The target was a zinc-binding Pro-Ala-Ala-Arg (PAAR) domain protein from Rhodanobacteraceae, involved in type VI secretion. Its site comprised two strands and the neighbouring loops, offering exposed backbone, hydrophobic side chains and several arginines.

Target sequence: MTGRLIVVGDLHSHGGTMEHGCAHARIDGLAIVRLGDEAACPQHGKTRVATASSGIRYHGAVAACDGDELECGAVLMARQHRVTRI

Starting minibinder, 71 residues: GINLPLNENYDSDLSFEFDDGIRPRDLEVEVSRDGRVTRIDLKHRNRVLLRFEGSDYSDRVVRRFRRALRQ

The predicted pose of the binder on its target:
């Protein structure tokens, strides 16, 4: 399975952006988003990353990829092309 | 933290783990070039697990990447 990692600033399908990530892991200066990270949803309010499919942990939490979901059902959309989990 | 992609200041913590227990030090590094380094693949058992792509890599960055993975 091929997946581009999610970083702070990436959009989700409910119209919001990812606001929190791992302070210690960055792609072009943007923090990697991981399972359980908090997000804001215009439709559902405060929510969290519910799935993370990369199979890579950064400081105990698995990094999310394109297509992973928030608890509210929003789908994460990666824009960066630097780093791909294969 | 880890700066992805790597740059001249790549001395960040590489404390990531794959879910199946593969650690950074267990990875083989494969570099692809088109005059300059354009891709760095992290491999295990001849399979690419993580791919880094860009036009801003140098041989010095690759050397620092390899050193960091062995820590």
């Amino acid at each position: 399975m091929t997946g581009r990692l999610i970083v702070v600033g990436d959009l989700h399908s409910h119209g919001g952006t990812m606001e929190h990530g791992c302070a210690h892991a960055r792609i072009d200066g943007l923090a990697i988003v991981r399972l359980g990270d908090e997000a804001a949803c215009p439709q559902h309010g405060k929510t969290r990353v519910a799935t993370a499919s990369s199979g890579i942990r950064y400081h105990g939490a698995v990094a999310a990829c394109d297509g992973d979901e928030l608890e509210c059902g929003a789908v994460l959309m990666a824009r960066q092309h630097r780093v791909t989990r294969i | 933290g880890i700066n992805l992609p790597l740059n001249e200041n790549y001395d960040s913590d590489l404390s990531f783990e794959f879910d199946d227990g593969i650690r950074p030090r267990d990875l083989e590094v494969e570099v692809s070039r088109d005059g300059r380094v354009t891709r760095i693949d992290l491999k295990h058992r001849n399979r690419v697990l993580l791919r880094f792509e860009g036009s801003d890599y140098s041989d010095r960055v690759v050397r620092r990447f390899r050193r960091a993975l062995r820590q």

All structures and outcomes described here were computed from a structural model and remain unverified by measurement.

At the start, binder L49, R51 and E53, in the fifth strand, paired backbone to backbone with target I86, T84 and R82. Binder E17 and D19, just past the second strand, paired likewise with target R57 and G55. Binder F16, F18, L50 and F52 together covered target I56, Y58, V83 and R85.

Bearing N3S and E8D, the first variant was predicted to bind less strongly than the starting design, which remained the current lead. Neither binder position, in the first strand and the following loop, touched the target steadily before or after. Binder L50 lost its packing against target R85, but the contacts did not show why.

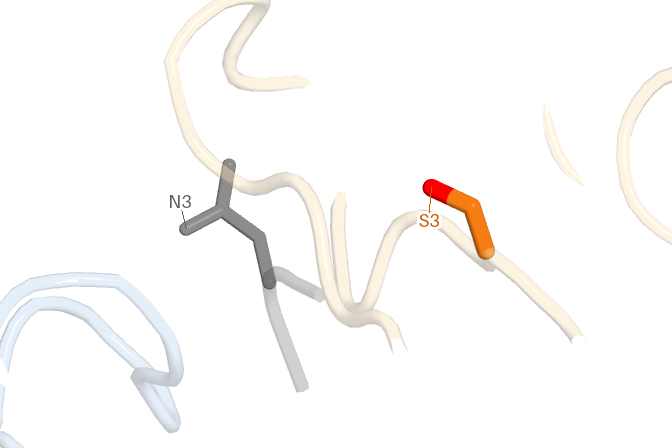
N3S, with the old side chain gray and the new one orange; target residues, blue in close-ups, were too distant to be drawn here. In every panel, a dashed line is a polar contact in that particular model; the text goes by what most predictions agree on, which may be fewer bonds.

As far as predicted binding went, L14M with V37L was beneficial, and this variant became the current lead. In the second strand, binder M14 grazed target I32 and Y58, where leucine had made no steady contact. Binder position 37, in the fourth strand, stayed out of the interface, while binder Y57 settled against target R82. Flexible methionine may have reached the hydrophobic surface more easily, although neither replacement was tested alone.

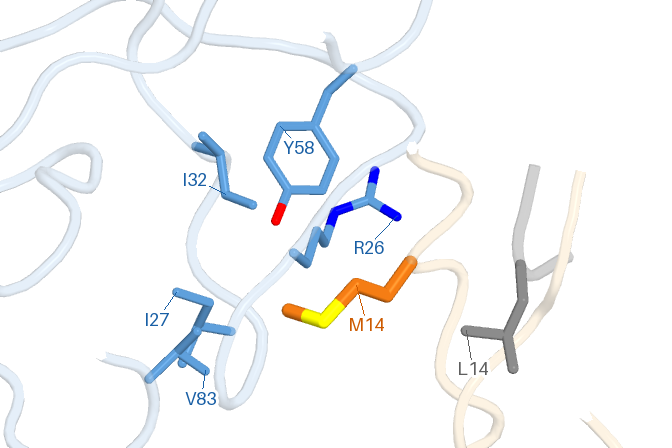
L14M, with target R26, I27, I32, Y58 and V83.

F16Y with E53I, compared with the current lead, was predicted to reduce affinity greatly. Binder F16 had rested on target I56 and Y58, and binder E53 had paired with the backbone of target R82. The variant could not be placed reliably on the target. Burying a hydroxyl or removing an acid near an arginine could each have been costly.

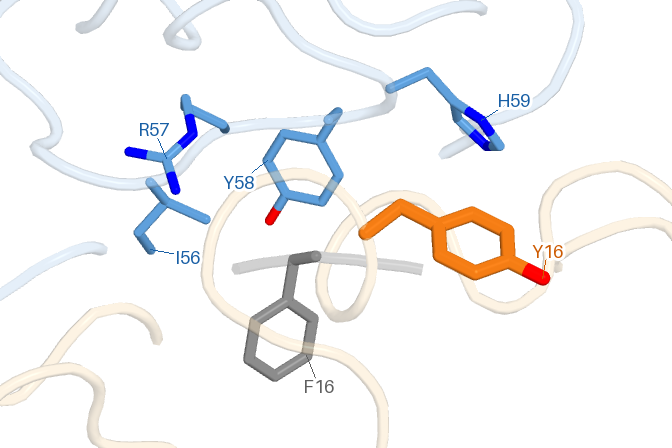
F16Y laid onto the earlier pose, with target I56, R57, Y58 and H59.

The modelled effect of D13Y with V48F was a large loss of target engagement. In the second strand, binder D13 had lain against target H24, whereas tyrosine only brushed target H24, R26 and I27. Binder F48 met target I86, as valine had. The larger rings apparently added little packing, but with new contacts appearing elsewhere, the size of the loss went unexplained.

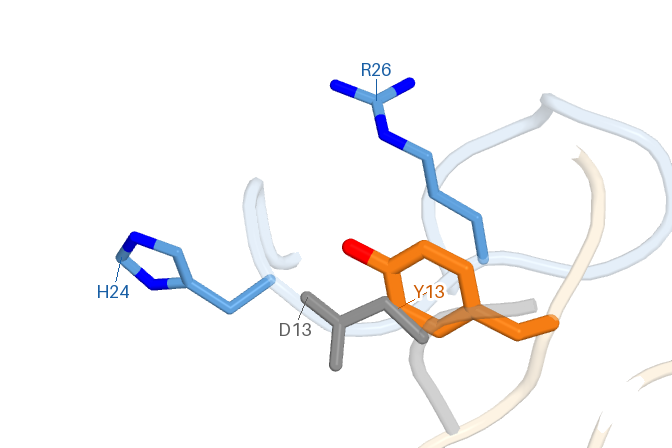
D13Y, with target H24 and R26.

For D56K, the prediction was that binding went down. The aspartate, in a binder loop, had formed a salt bridge with target R82. Lysine found no steady partner, and binder Y57 lost its hydrogen bond to the same arginine. This single replacement suggested that a negative charge suited the position.

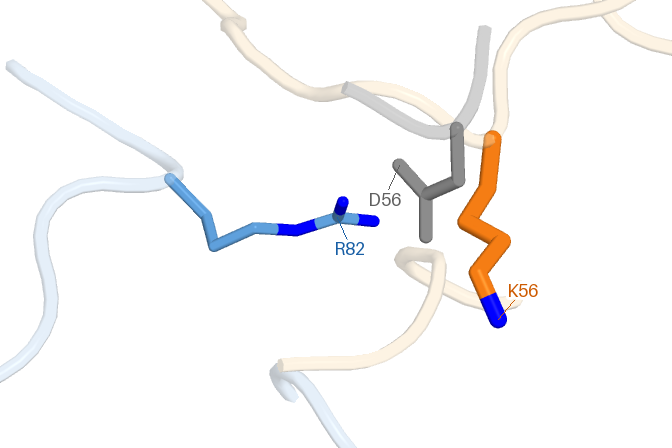
D56K, with target R82.

Carrying D19K and L49I, the binder was expected to hold the target less strongly. Binder K19 kept the backbone bond to target G55 but exchanged a salt bridge with target R57 for packing against R57 and V62. Binder I49 kept leucine's backbone bonds, while binder L50 and Y57 lost packing against target V83 and R82, respectively. Placing a positive charge beside an arginine was a plausible cause, though not an isolated one.

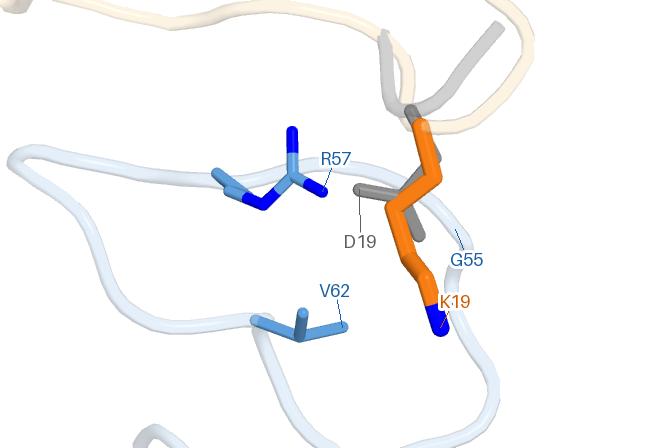
D19K, with target G55, R57 and V62.

In terms of computed binding, R25K was about neutral, and the current lead was retained. Neither side chain at this binder loop position contacted the target steadily. The hydrogen bond from binder Y57 to target R82 disappeared again, suggesting that the charge reversal had mattered more than this bond in D56K.

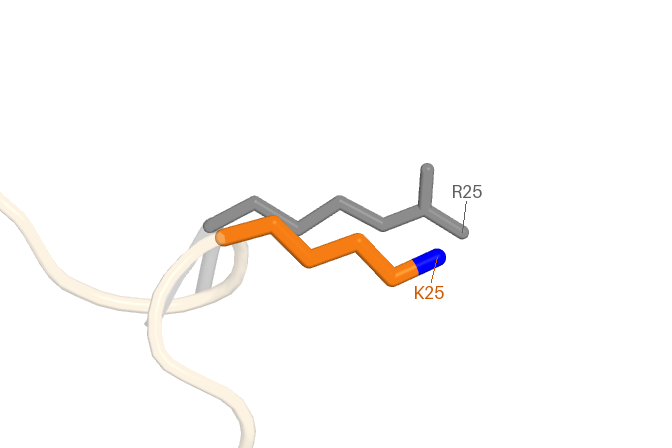
R25K, with no target residue near enough to draw.

D11S with F18E was predicted to enhance affinity over the current lead, and both were carried forward. Binder position 11, in the second strand, made no steady contact either way. Binder F18 had packed against target I56 and R85; glutamate gave this up, and the pose shifted. Binder F16 left target Y58, and binder E17 and D19 lost their original backbone partners. In exchange, binder L6 reached target Y58, binder N7 met target R82, and binder Y10 hydrogen-bonded to the backbone of target H24. The gain seemed to come from this new seating, since neither new side chain engaged the target steadily.

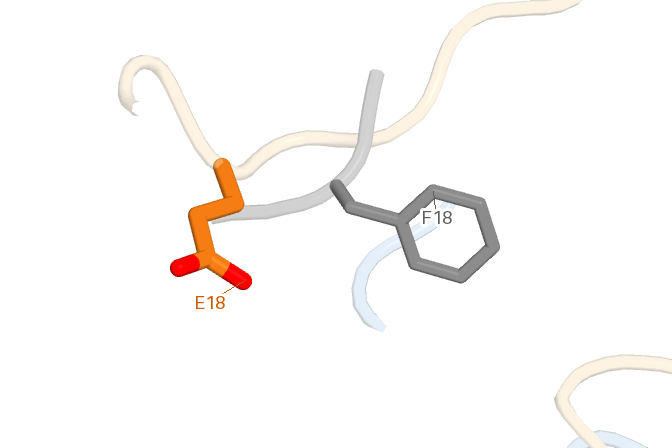
F18E, with no target residue near enough to draw.

With L49I alone, modelled target engagement improved, and the variant became the current lead. Like leucine, binder I49 hydrogen-bonded through its backbone to target R85 and I86, and a backbone bond between binder D13 and target H59 was lost, so contacts did not explain the gain. Beta-branched isoleucine favors strands and may have steadied the fifth. In its earlier appearance, D19K or the different pose may have masked that benefit.

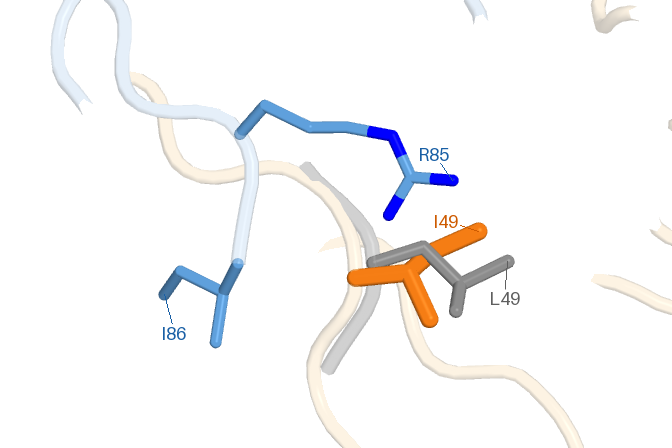
L49I, with target R85 and I86.

For L6M with N7K, predicted binding fell sharply. In the first strand, binder L6 had packed against target A25 and Y58, while binder N7 had hydrogen-bonded to both the backbone and side chain of target D28. Methionine merely grazed target R82, and lysine scarcely reached D28. Binder Y10 also lost its bonds to target H24 and A25. A complementary charge was apparently no substitute for the close fit of the original pair.

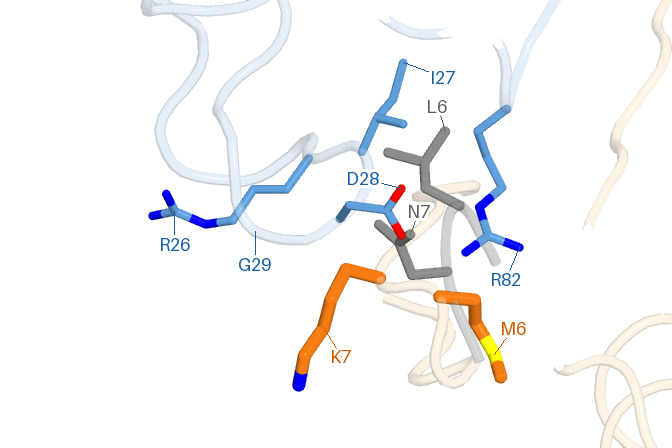
L6M and N7K, with target R26, I27, D28, G29 and R82.

Bearing Y10W and E17Y, the binder was predicted to bind far less strongly. Binder Y10 had hydrogen-bonded to the backbone of target H24, A25 and R26; tryptophan kept only the bond to H24, perhaps because its ring NH cannot both donate and accept as a hydroxyl does. Binder position 17, now paired with target G55, kept its contacts but lost its negative charge beside target R57. Binder N7 also lost its bond to the backbone of target D28, and binder D56 came close to that like-charged residue.

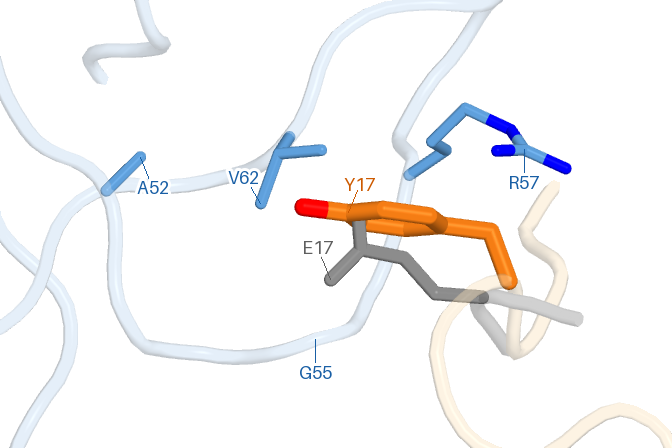
E17Y, with target A52, G55, R57 and V62.

As far as modelled binding went, M14P was severely detrimental. Binder M14 had by now settled against target I56 and Y58, whereas proline made no steady contact. The pose shifted, and binder L6 and N7 lost contacts too. Proline lacks a backbone NH and fits strands poorly, so it probably distorted the second strand as well as removing hydrophobic packing.

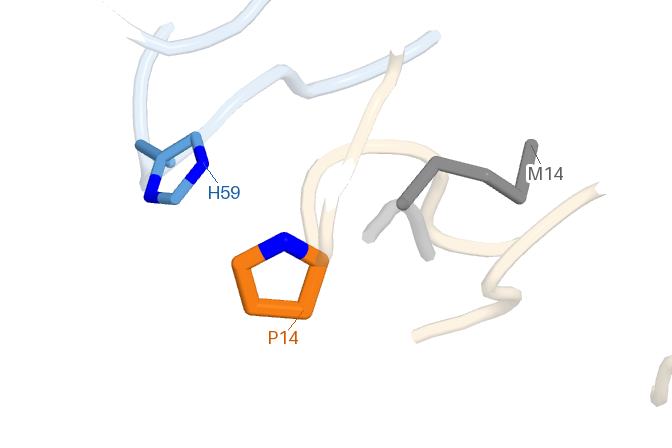
M14P, with target H59.

F52L with E53Q, compared with the current lead, was predicted to reduce affinity. Binder L52 still touched target V83, and binder Q53 kept the pairing with target R82 while adding a bond to the backbone of target H81. However, binder L6 left target A25 and Y58, binder N7 lost its bond to the backbone of target D28, and binder D56 approached that acid. These distant changes may have outweighed the local gain.

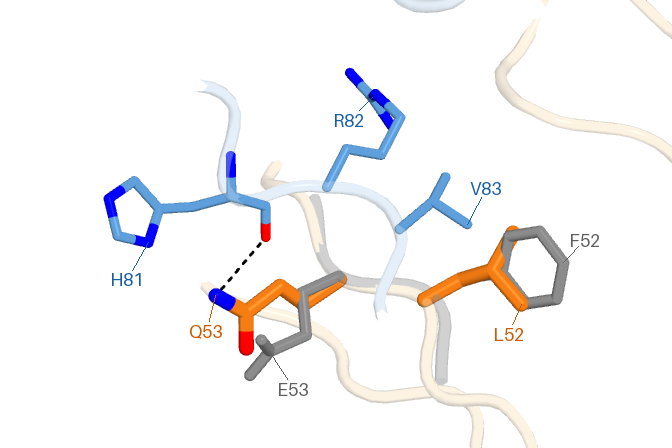
F52L and E53Q, with target H81, R82 and V83.

R51A left computed target engagement comparable to that of the current lead and was not adopted. Alanine lost the arginine's packing against target I86 but preserved the backbone bond to target T84. This fifth-strand position appeared to contribute mainly through its backbone.

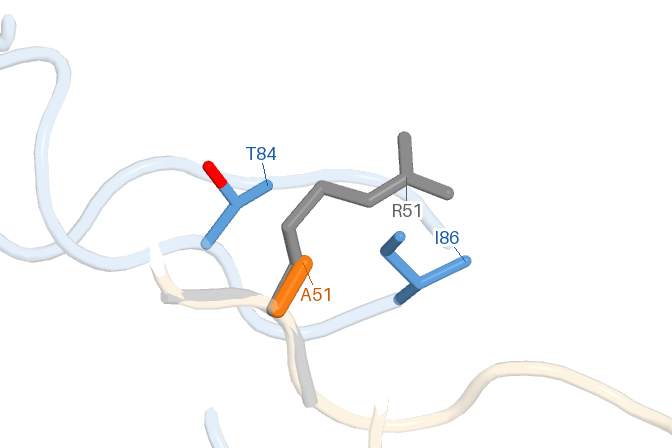
R51A, with target T84 and I86.

For F52Y, predicted binding was essentially flat, and phenylalanine was retained. Both rings lay against target V83, so the site seemed to accommodate a hydroxyl without profiting from it.

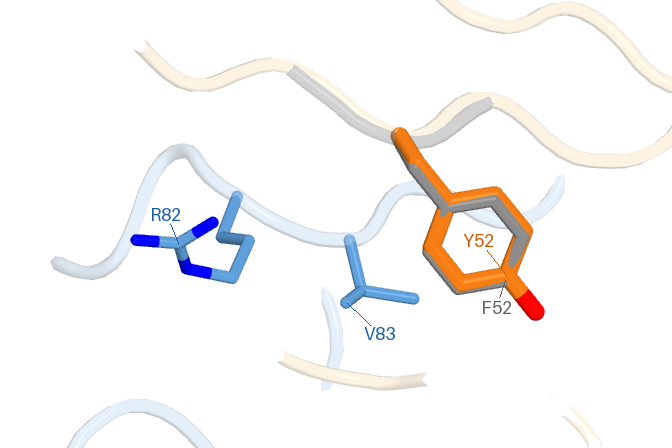
F52Y, with target R82 and V83.

Carrying S12K and L50K, the binder was expected to bind much more weakly. In the second strand, binder S12 had fitted against target A25, hydrogen-bonding to target H59 and the backbone of target H24. Binder L50 had covered target I56 and R85. No dependable pose emerged for the variant. Long, charged lysine plausibly suited neither a tight polar niche nor a hydrophobic contact.

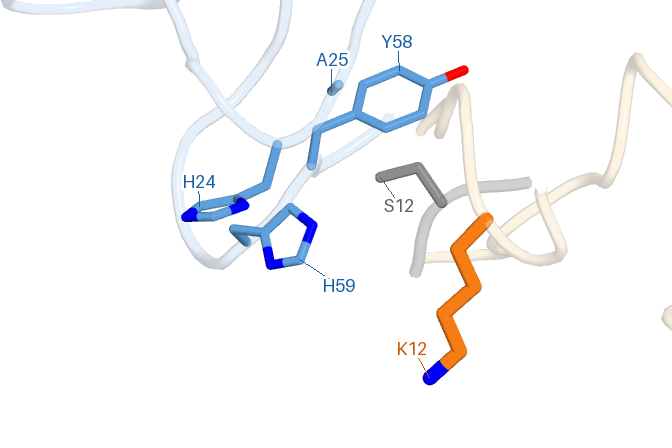
S12K laid onto the earlier pose, with target H24, A25, Y58 and H59.

In terms of predicted binding, S15N with E18Y was strongly detrimental. Binder S15 had paired its backbone with target R57; asparagine instead leaned on target H59. Binder E18 had only brushed target R57, whereas tyrosine packed against target I56 and R85, as the original phenylalanine had. The pose shifted, binder F16 returned to target Y58, and binder L6 and N7 lost contacts. A ring at position 18 may have encouraged something like the earlier seating, although asparagine could also have disrupted the strand.

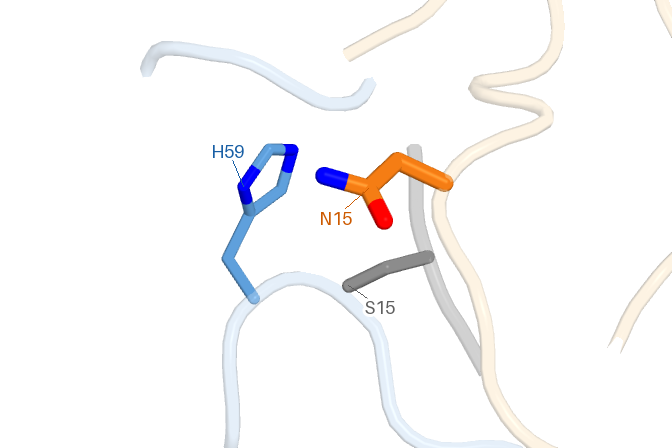
S15N, with target H59.

The best design overall carried D11S, L14M, F18E, V37L and L49I. It was predicted to bind far better than the starting design, with a confidently modelled interface.

Final sequence: GINLPLNENYSSDMSFEEDDGIRPRDLEVEVSRDGRLTRIDLKHRNRVILRFEGSDYSDRVVRRFRRALRQ

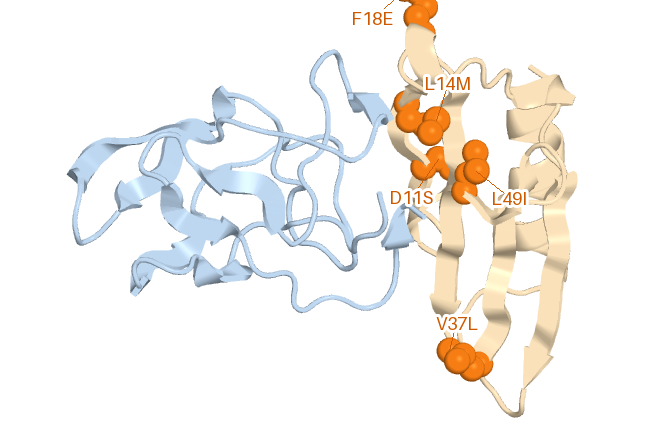
The final complex, with the target pale blue, the binder pale orange and side chains that differ from the start as orange spheres.

For this target, the predictions favored a binder that paired its backbone with both strand segments: binder positions 49, 51 and 53 with target I86, T84 and R82, and binder positions 15 and 17 with target R57 and G55. Isoleucine was preferred to leucine at binder position 49 in the final pose, while 51 tolerated alanine. Hydrophobic binder L6, M14, F16 and L50 covered the patch around target I56 and Y58, and either phenylalanine or tyrosine served at binder position 52. The target loop from H24 to D28 was best met by the hydrogen-bonding side chains of binder N7, Y10 and S12, and target R85 and R82 by the acids D20 and D56 of the binder.

The predictions disfavored proline at binder position 14 and lysine at 56. With less certainty, because the replacements came in pairs, they also argued against lysine at binder positions 7, 12, 19 and 50, larger rings at 10 and 16, and an aromatic side chain at 13, 17, 18 or 48.